Tuning an antibody against a CsbD-like protein

The surface this antibody covers is mostly helical, with a short loop running across it. Acidic and basic side chains lie close together there, beside a small hydrophobic patch of isoleucine and tyrosine. The target is a CsbD-like domain-containing protein from Roseobacteraceae, and the binder is an antibody Fv.

Target sequence: MDQDRIEGNWTQIKGKLREIYGDLTDDDLEEARGEREQMIGRLQAKVGKDKDEVRRDVDNILSGY

Starting design: VH: QVQLVQSGAEVKKPGSSVKVSCKASGGTSNSKAFSWVRQAPGQGLEWMGWINDYTGRTNYAQKFQGRVIITADESSNTAYMELNSLKSEDTAVYYCAKHIYYTDDSTGVPLNVGLDIWGQGTMVTVSS VL: DIVLTQTPLSLPVSLGDQASISCRSSQSLVDSDGFTWLHWYLQKPGQSPKLLIYKASNRASGVPDRFSGSGSGTDFTLKISRVEAEDLGVYFCSQDMFSRPVTFGAGTKLELK

A model of the two together, with the target as the first chain:
């Protein structure tokens, strides 16, 4: 997924992230905003899950956009 | 549709502990969090805390910090709330609840609709 | 914690009356996308609470259109245009602004005069 599609769908992508990581604040999600690899790394730091699990979660979400 | 079924009523003595279970069944909730809310007789609703059963992270209301332990078993879709050092003021109905997310058809945005699914409640009576 | 102040705490009505319930938040409930995280619940005697209005103004499934919610920021109102017997009970406003502690208003008991 390219950066333009992430930017154009960020509100929808945040909603999907809240379903999985509902304990994250809006500030947490806005801090994670970025290109795919940046988002994975920033989310991983916040949720404390295995890197491959976070990557899988993000990729599943992004596949719909 | 997801249903939340709670364990049965309990009568406890002051100073003891109670552990209430909440099993999700009948489908998969698109929210990973279980909230616990209590209601003393004739009183309002009081949020106690929450667990995300996917990440294991908890958040407790400050009033209950140090007395409440919320746990979850993802494999059985069950959450638990344990309240320690019980007092008569802890006599209440204890509810578990979960959010539902709906994707708004016009925007495509998944929206949290608040606590849409509630268990039937578990009465806990603390008497000396 | 975000404090929600409901008024009135008791609202005696006759069937067919219009009813109006207020909820005021100690801080804004609007997120970075402009969504408002204020919900209304109805609890009938002996029952679990049921979601009535979500995100200030959206009726939950199966909720009659005589219920409406309005407001933004910190001041919110729930209105019932024509009270019916099935509407009696206790109404709670609540906020769940992400992982912040969820809080509830004290409740408004809608009861017959």

Every structure and every change in binding described here is a computer prediction, not an experimental observation. H: and L: mark the antibody's heavy and light chains, each numbered sequentially as shown, and numbered residues without a prefix belong to the target. Each design is made from and compared with the parent, the best design so far.

1. What happens with H:Lys32→Tyr, H:Tyr54→Asp, L:Asp33→Trp and L:Ser99→Trp? H:Lys32 touches Ile20, while H:Tyr54 lies against Ile20 and Tyr21 and hydrogen-bonds to Lys49 and Asp57. L:Asp33 bonds to Thr11 and forms salt bridges with Lys14 and Arg18, and L:Ser99 bonds to the Asp23 backbone. Predicted affinity falls sharply, and the antibody has no reliable placement. Losing aromatic packing and charge pairing together is a plausible cause, though no single swap can be blamed.

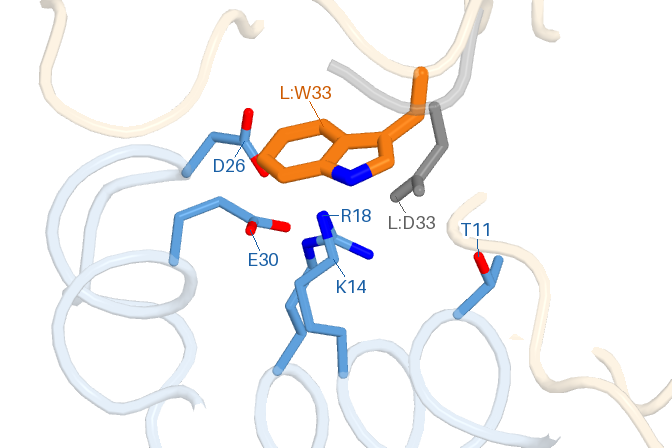
L:Asp33→Trp is overlaid on the parent's pose near Thr11, Lys14 and Arg18, with the old side chain gray, the new one orange and target residues blue. Throughout, dashed lines are the polar contacts of just the one model drawn; a bond that most other predictions lack is treated as absent in the text.

2. How do H:Trp50→Phe, H:Asn52→His, H:Tyr54→Ile and H:Tyr101→Leu fare? H:Trp50 rests on Gly22 and Asp23, and H:Asn52 hydrogen-bonds to Asp23 and the Ile20 backbone. H:Tyr54 covers the hydrophobic patch, and H:Tyr101 meets Arg18 and Glu19. The set is predicted to be very harmful, leaving the binding geometry uncertain. The smaller replacements for the aromatic residues may cover this surface less well.

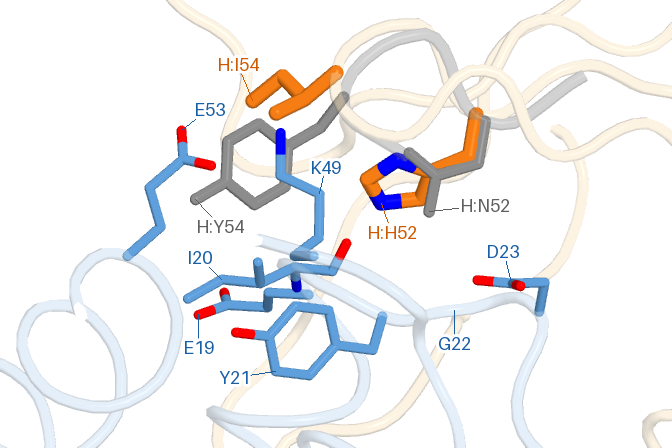
H:Asn52→His and H:Tyr54→Ile are overlaid on the parent's pose beside Ile20, Tyr21 and Asp23.

3. What follows from H:Tyr54→His, H:Gly108→Thr and H:Pro110→Asp? The tyrosine bonds to Asp57, the glycine grazes Gln12, and the proline sits against Gly15 and Lys16. Predicted affinity falls steeply, and no dependable complex emerges. Gly15 leaves the helix backbone exposed, a surface that probably suits proline's nonpolar ring better than a charged group.

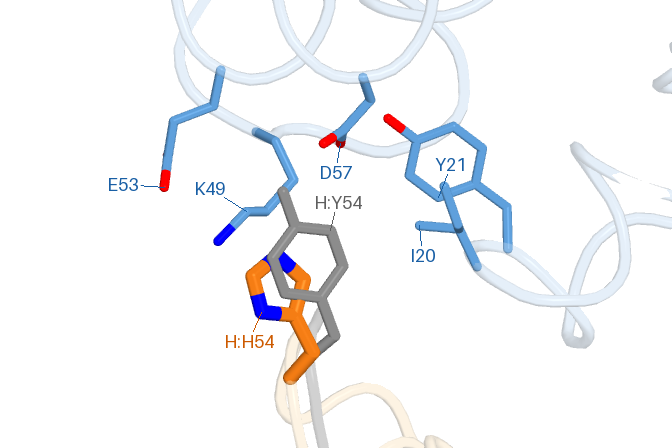
H:Tyr54→His is superimposed on the parent's pose near Ile20, Tyr21 and Asp57.

4. What is the effect of H:Tyr54→Glu, H:Tyr101→Phe, H:Gly108→His and L:Trp37→Thr? H:Tyr54 spans Ile20 and Asp57, and H:Tyr101 contacts Arg18 and Glu19. H:Gly108 brushes Gln12, as the framework residue L:Trp37 does Arg18. The swaps are predicted to be strongly harmful, and their new contacts cannot be trusted. Glutamate could repel Asp57 where tyrosine bonds to it, although the other swaps may contribute.

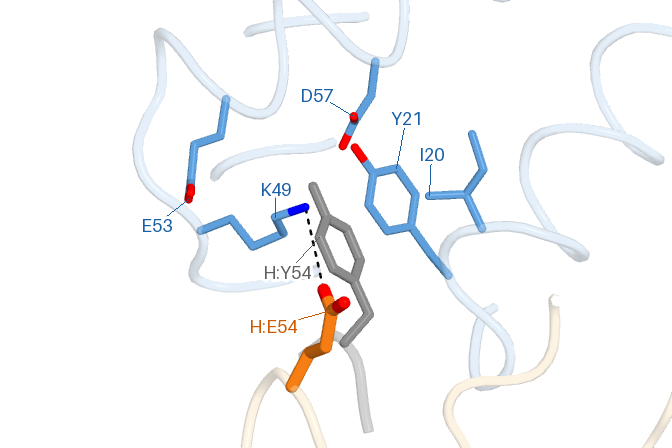
H:Tyr54→Glu appears with Tyr21, Lys49, Glu53 and Asp57.

5. Where do H:Tyr54→Gly, H:Gly108→Tyr, H:Pro110→Ile and L:Phe35→Thr lead? In the parent, these residues respectively cover Ile20 and Tyr21, skim Gln12, meet Gly15 and Lys16, and lean on Thr11. There is a large fall in predicted affinity, with no settled pose. Removing the tyrosine and phenylalanine rings probably costs packing in separate parts of the site.

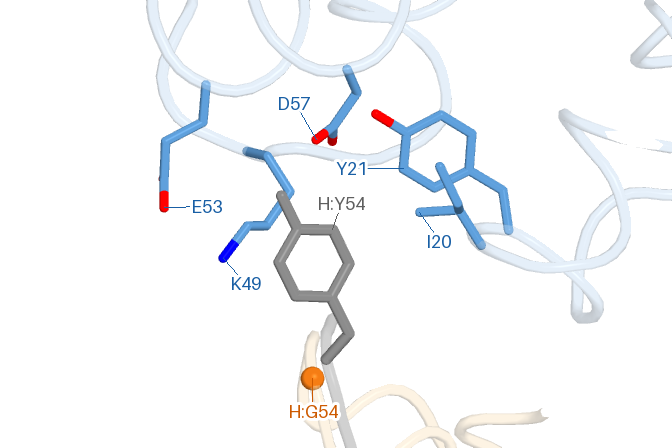
H:Tyr54→Gly is laid over the parent's pose next to Ile20, Tyr21 and Asp57.

6. What do H:Asn30→Gly and H:Tyr101→Lys do? The asparagine hydrogen-bonds to Glu19, and the tyrosine lies along Arg18 and Glu19. Predicted affinity falls, though less than in the preceding designs, and the placement is again uncertain. Glycine cannot supply a side-chain hydrogen bond, and lysine may be uncomfortable beside Arg18 despite the nearby glutamate.

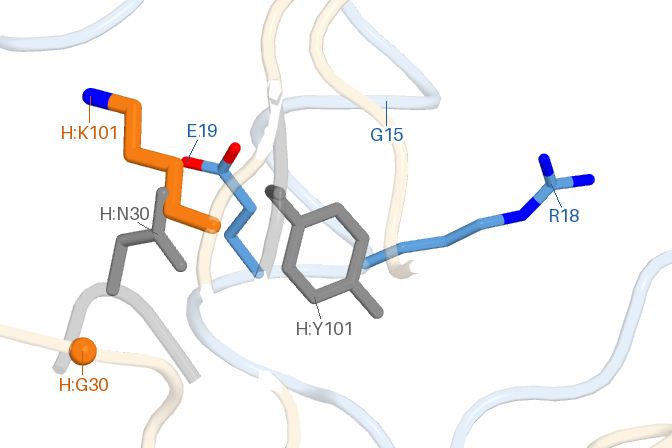
H:Tyr101→Lys and H:Asn30→Gly are shown with Gly15, Arg18 and Glu19.

7. How does the interface respond to L:Phe98→Asp and L:Ser99→Pro? The phenylalanine contacts Arg18 and Thr25, and the serine bonds to the Asp23 backbone. Predicted affinity rises, and this design becomes the parent. L:Asp98 only grazes Thr25, while L:Pro99 rests on Asp23 without the hydrogen bond. L:Arg100 gains a salt bridge to Asp28 and L:Asp31 settles against Asp26, although H:Tyr54 loses its backbone bond to Lys49. The pair may reshape or stiffen the antibody loop so that its arginine is better presented.

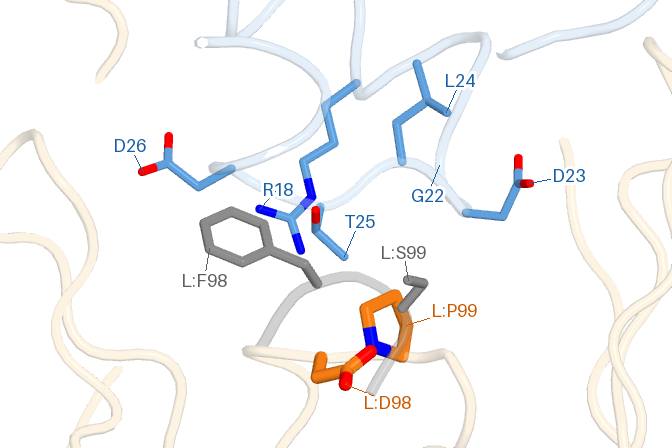
L:Ser99→Pro and L:Phe98→Asp appear beside Arg18, Asp23 and Thr25.

8. What comes of H:Arg57→Tyr, H:Asn59→Asp and H:Ser106→Gly? H:Arg57 forms a salt bridge with Asp23, touches Val47 and bonds to the Lys46 backbone. H:Asn59 brushes Asp23, and the H:Ser106 backbone bonds to Gln12. The combination is predicted to be very harmful and yields no credible pose. Removing a positive charge and adding a negative one beside Asp23 is a likely reason.

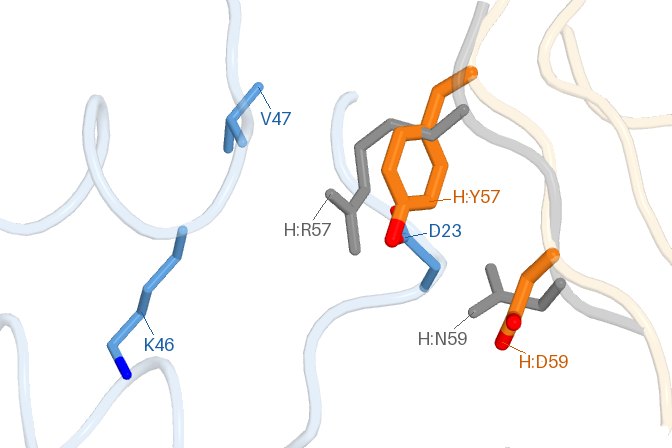
H:Arg57→Tyr and H:Asn59→Asp are overlaid on the parent's pose near Asp23, Lys46 and Val47.

9. Do H:Asn52→Leu and H:Tyr101→Phe change the prediction? The asparagine bonds to the Ile20 backbone, and the tyrosine contacts Arg18 and Glu19. The pair is predicted to be harmless but brings no gain, so the parent stays. H:Leu52 meets Asp23, and H:Phe101 keeps contact with Glu19. H:Asn59 gains a hydrogen bond to Asp23, while H:Arg57 loses its packing there and its bond to Lys46. These changes may roughly cancel.

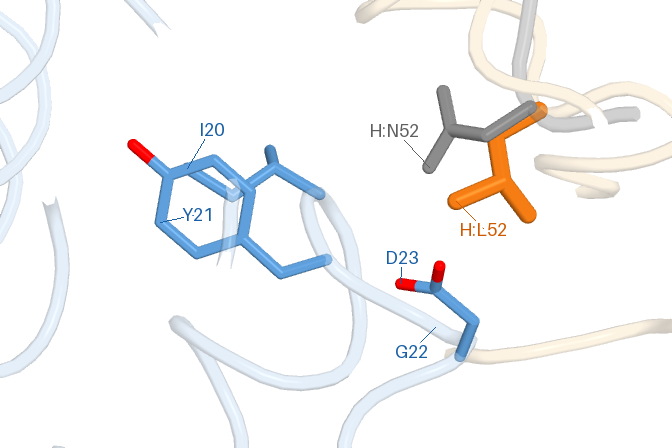
H:Asn52→Leu is shown alongside Ile20, Tyr21, Gly22 and Asp23.

10. What if H:Asn52→Leu and H:Tyr101→Phe come with L:Pro101→Ser? The heavy-chain residues start with the same contacts as before, and the proline has no lasting contact with the target. This set is predicted to be helpful, and all three swaps enter the parent. H:Leu52 covers Gly22 and Asp23, H:Phe101 meets Arg18 and Glu19, H:Asn59 bonds to Asp23, and L:Pro99 reaches Thr25. Contacts from H:Thr55 to Lys49 and from H:Arg57 to Lys46 are lost. Only the serine distinguishes this from design 9, so it makes the difference in this background. It has no steady hold on the target either, which suggests an effect on loop shape.

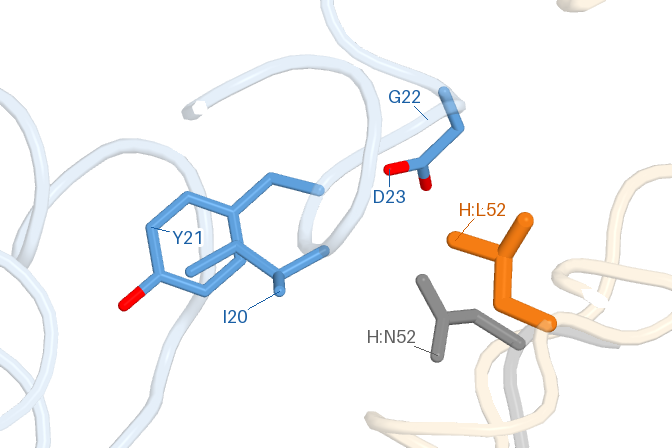
H:Asn52→Leu appears against the target stretch from Ile20 to Asp23.

11. How do H:Asn59→Gly, L:Ser32→Thr and L:Arg100→Tyr compare with the parent? H:Asn59 hydrogen-bonds to Asp23, and L:Ser32 to Lys14, Asp26 and Glu30. L:Arg100 bonds to the Asp23 backbone and pairs with Asp28. Predicted affinity falls a long way, and the complex is poorly defined. Lost polar contacts are a likely cause, and threonine's extra methyl group might also crowd the serine's site.

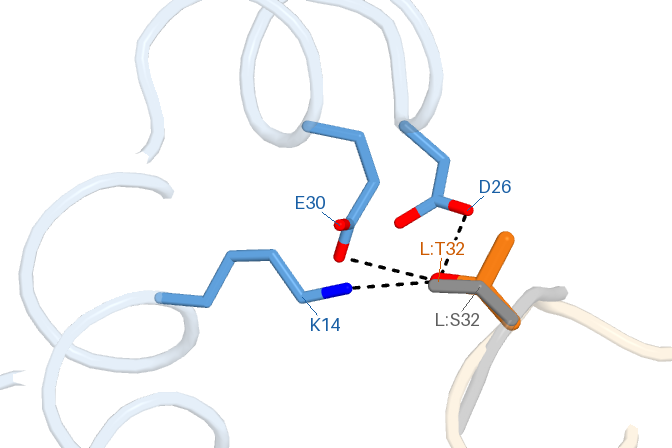
L:Ser32→Thr is drawn with Lys14, Asp26 and Glu30.

12. What results from H:Ala33→Asn and H:Ile100→Val, where neither original residue consistently touches the target? Predicted affinity is about level, and the parent is kept. The new residues make no steady contact either, which fits the outcome. H:Arg57 loses its contact with Val47, apparently at little cost.

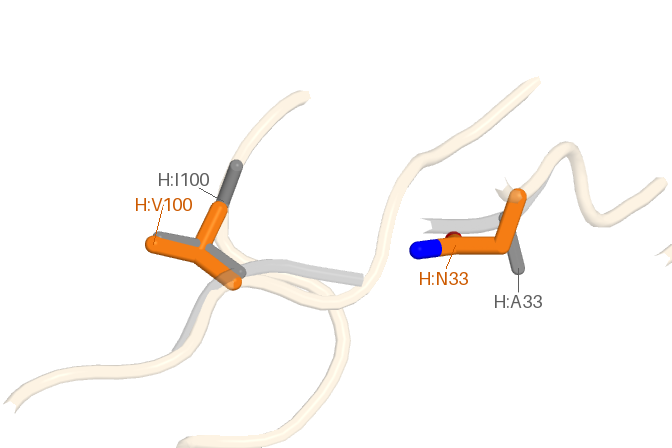
H:Ala33→Asn and H:Ile100→Val are shown with no target residue near enough to draw.

13. What if H:Ala33→Asn and H:Ile100→Val are joined by H:His99→Asp and L:Met97→Phe? None of the original residues stays in contact with the target. Predicted affinity rises, and all four swaps are carried forward. The replacements also lack steady contacts, but H:Leu52 now reaches Tyr21 and L:Ser32 fits against Glu30. L:Asp33 is no longer close to the like-charged Glu30, and H:Arg57 loses a bond to the Val47 backbone. Comparison with design 12 points to one or both added swaps, perhaps helped by the other two. Direct contacts do not explain the gain, which may come from how the loops are supported.

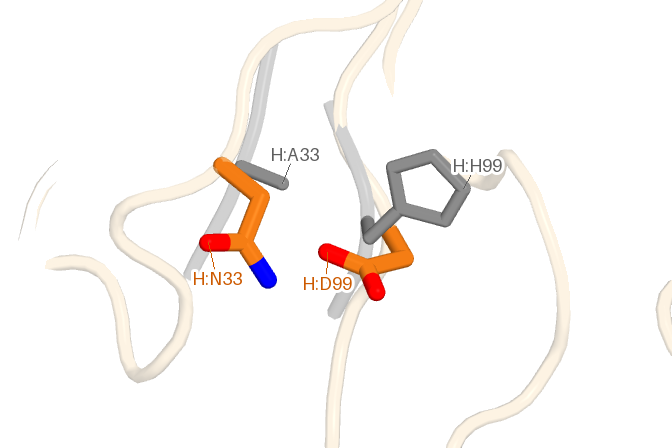
H:Ala33→Asn and H:His99→Asp are shown with no target residue within drawing range.

14. What is expected from H:Arg57→Met, H:Phe101→His, L:Ser32→Tyr and L:Pro99→Leu? The arginine pairs with Asp23, and the phenylalanine lies on Arg18 and Glu19. The serine bonds to Lys14, Asp26 and Glu30, and the proline touches Asp23 and Thr25. The swaps are predicted to be severely harmful, with no trustworthy arrangement of the partners. Methionine cannot keep the salt bridge, and tyrosine may be too bulky for the serine's place.

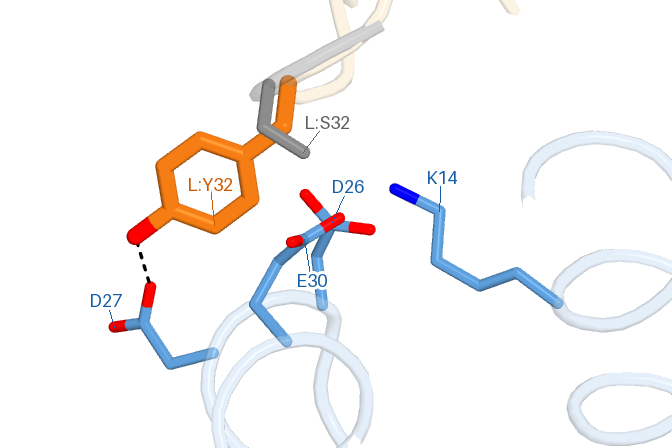
L:Ser32→Tyr appears among Lys14, Asp26, Asp27 and Glu30.

15. How do L:Pro99→Leu and L:Arg100→Tyr behave as a pair? The proline rests on Asp23 and Thr25, while the arginine contacts Asp23 and forms a salt bridge with Asp28. Predicted affinity falls sharply. Leucine touches the same residues as proline, and tyrosine keeps the bond to the Asp23 backbone but loses the packing there and the salt bridge. Farther away, L:Asp31 loses its salt bridge to Arg18, H:Thr55 leaves Tyr21, and H:Arg57 fits less closely against Asp23. The missing charge and a less constrained loop could both contribute.

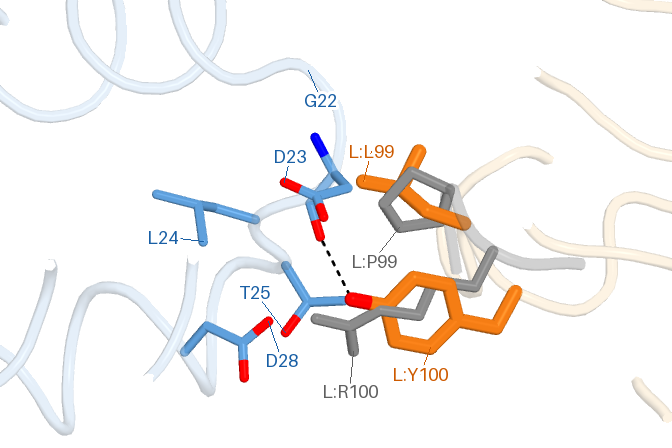
L:Pro99→Leu and L:Arg100→Tyr are drawn beside Asp23, Thr25 and Asp28.

16. What happens with H:Leu52→Ile, H:Thr55→Asp, H:Arg57→Lys and H:Gly108→Asp? The leucine spans Tyr21 to Asp23, and the threonine touches Tyr21. The arginine engages Asp23, Lys46 and Val47, and the glycine skims Gln12 and Tyr65. The set is predicted to be harmless, without benefit, and the parent stands. H:Ile52 contacts only Asp23, and the new aspartates merely brush the target. H:Lys57 preserves the Asp23 salt bridge, suggesting that charge matters more here than arginine's other contacts.

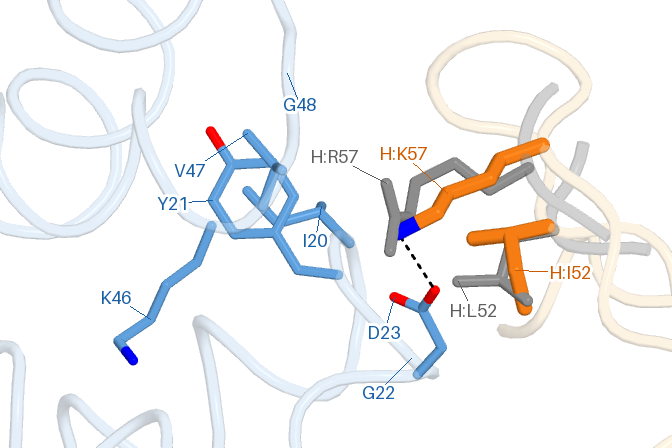
H:Arg57→Lys and H:Leu52→Ile appear with Tyr21, Asp23, Lys46 and Val47.

17. Where do H:Leu52→Val, H:Gly108→Arg, L:Asp31→Tyr and L:Asp33→Ser lead? H:Leu52 covers the target loop, and H:Gly108 grazes Gln12 and Tyr65. L:Asp31 pairs with Arg18 and L:Asp33 with Lys14, though both sit near the acidic Asp26. Predicted affinity falls greatly, and the pose is unresolved. The aspartates' salt bridges may be worth more than relief from Asp26, but the heavy-chain swaps could share the blame.

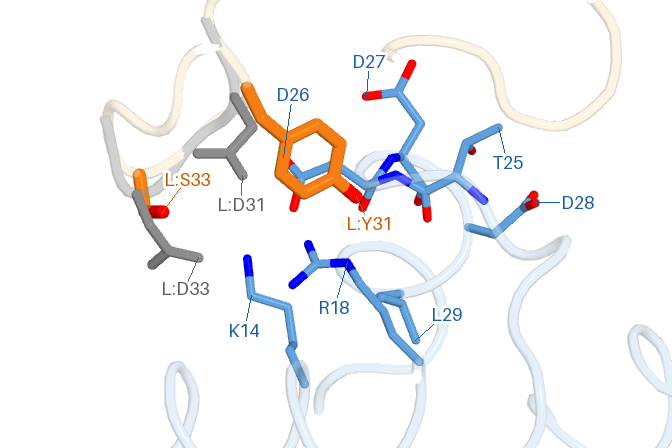
L:Asp31→Tyr and L:Asp33→Ser are overlaid on the parent's pose near Lys14, Arg18 and Asp26.

Design 13 is the best overall, with a confidently modelled interface and a predicted affinity far above that of the start. It carries L:Phe98→Asp and L:Ser99→Pro from design 7; H:Asn52→Leu, H:Tyr101→Phe and L:Pro101→Ser from design 10; and its own H:Ala33→Asn, H:His99→Asp, H:Ile100→Val and L:Met97→Phe.

Final design: VH: QVQLVQSGAEVKKPGSSVKVSCKASGGTSNSKNFSWVRQAPGQGLEWMGWILDYTGRTNYAQKFQGRVIITADESSNTAYMELNSLKSEDTAVYYCAKDVFYTDDSTGVPLNVGLDIWGQGTMVTVSS VL: DIVLTQTPLSLPVSLGDQASISCRSSQSLVDSDGFTWLHWYLQKPGQSPKLLIYKASNRASGVPDRFSGSGSGTDFTLKISRVEAEDLGVYFCSQDFDPRSVTFGAGTKLELK

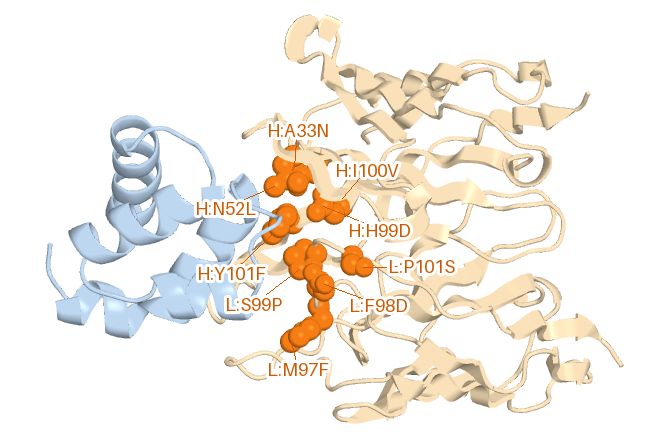
The final complex shows the target in pale blue and the antibody in pale orange, with side chains that differ from the start as orange spheres.

The predictions favor a binder that matches this target's charges locally. Arginine or lysine at H:57 faces Asp23, arginine at L:100 reaches Asp28, and aspartates at L:31 and L:33 meet Arg18 and Lys14. Small polar residues, L:Ser32 and H:Asn59, add hydrogen bonds.

They also favor aromatic and nonpolar cover: H:Tyr54 on Ile20 with a bond to Asp57, H:Trp50 and leucine or isoleucine at H:52 over the target loop, and phenylalanine or tyrosine at H:101 along Arg18 and Glu19. Prolines suit H:110 beside Gly15 and L:99 beside Thr25. Positions behind the interface, such as L:101, are worth varying too.

The predictions argue against removing the paired charges, placing an acid at H:59, enlarging L:Ser32 or replacing H:Tyr54. Each of these changes comes only in company with other swaps, so its individual cost remains an inference.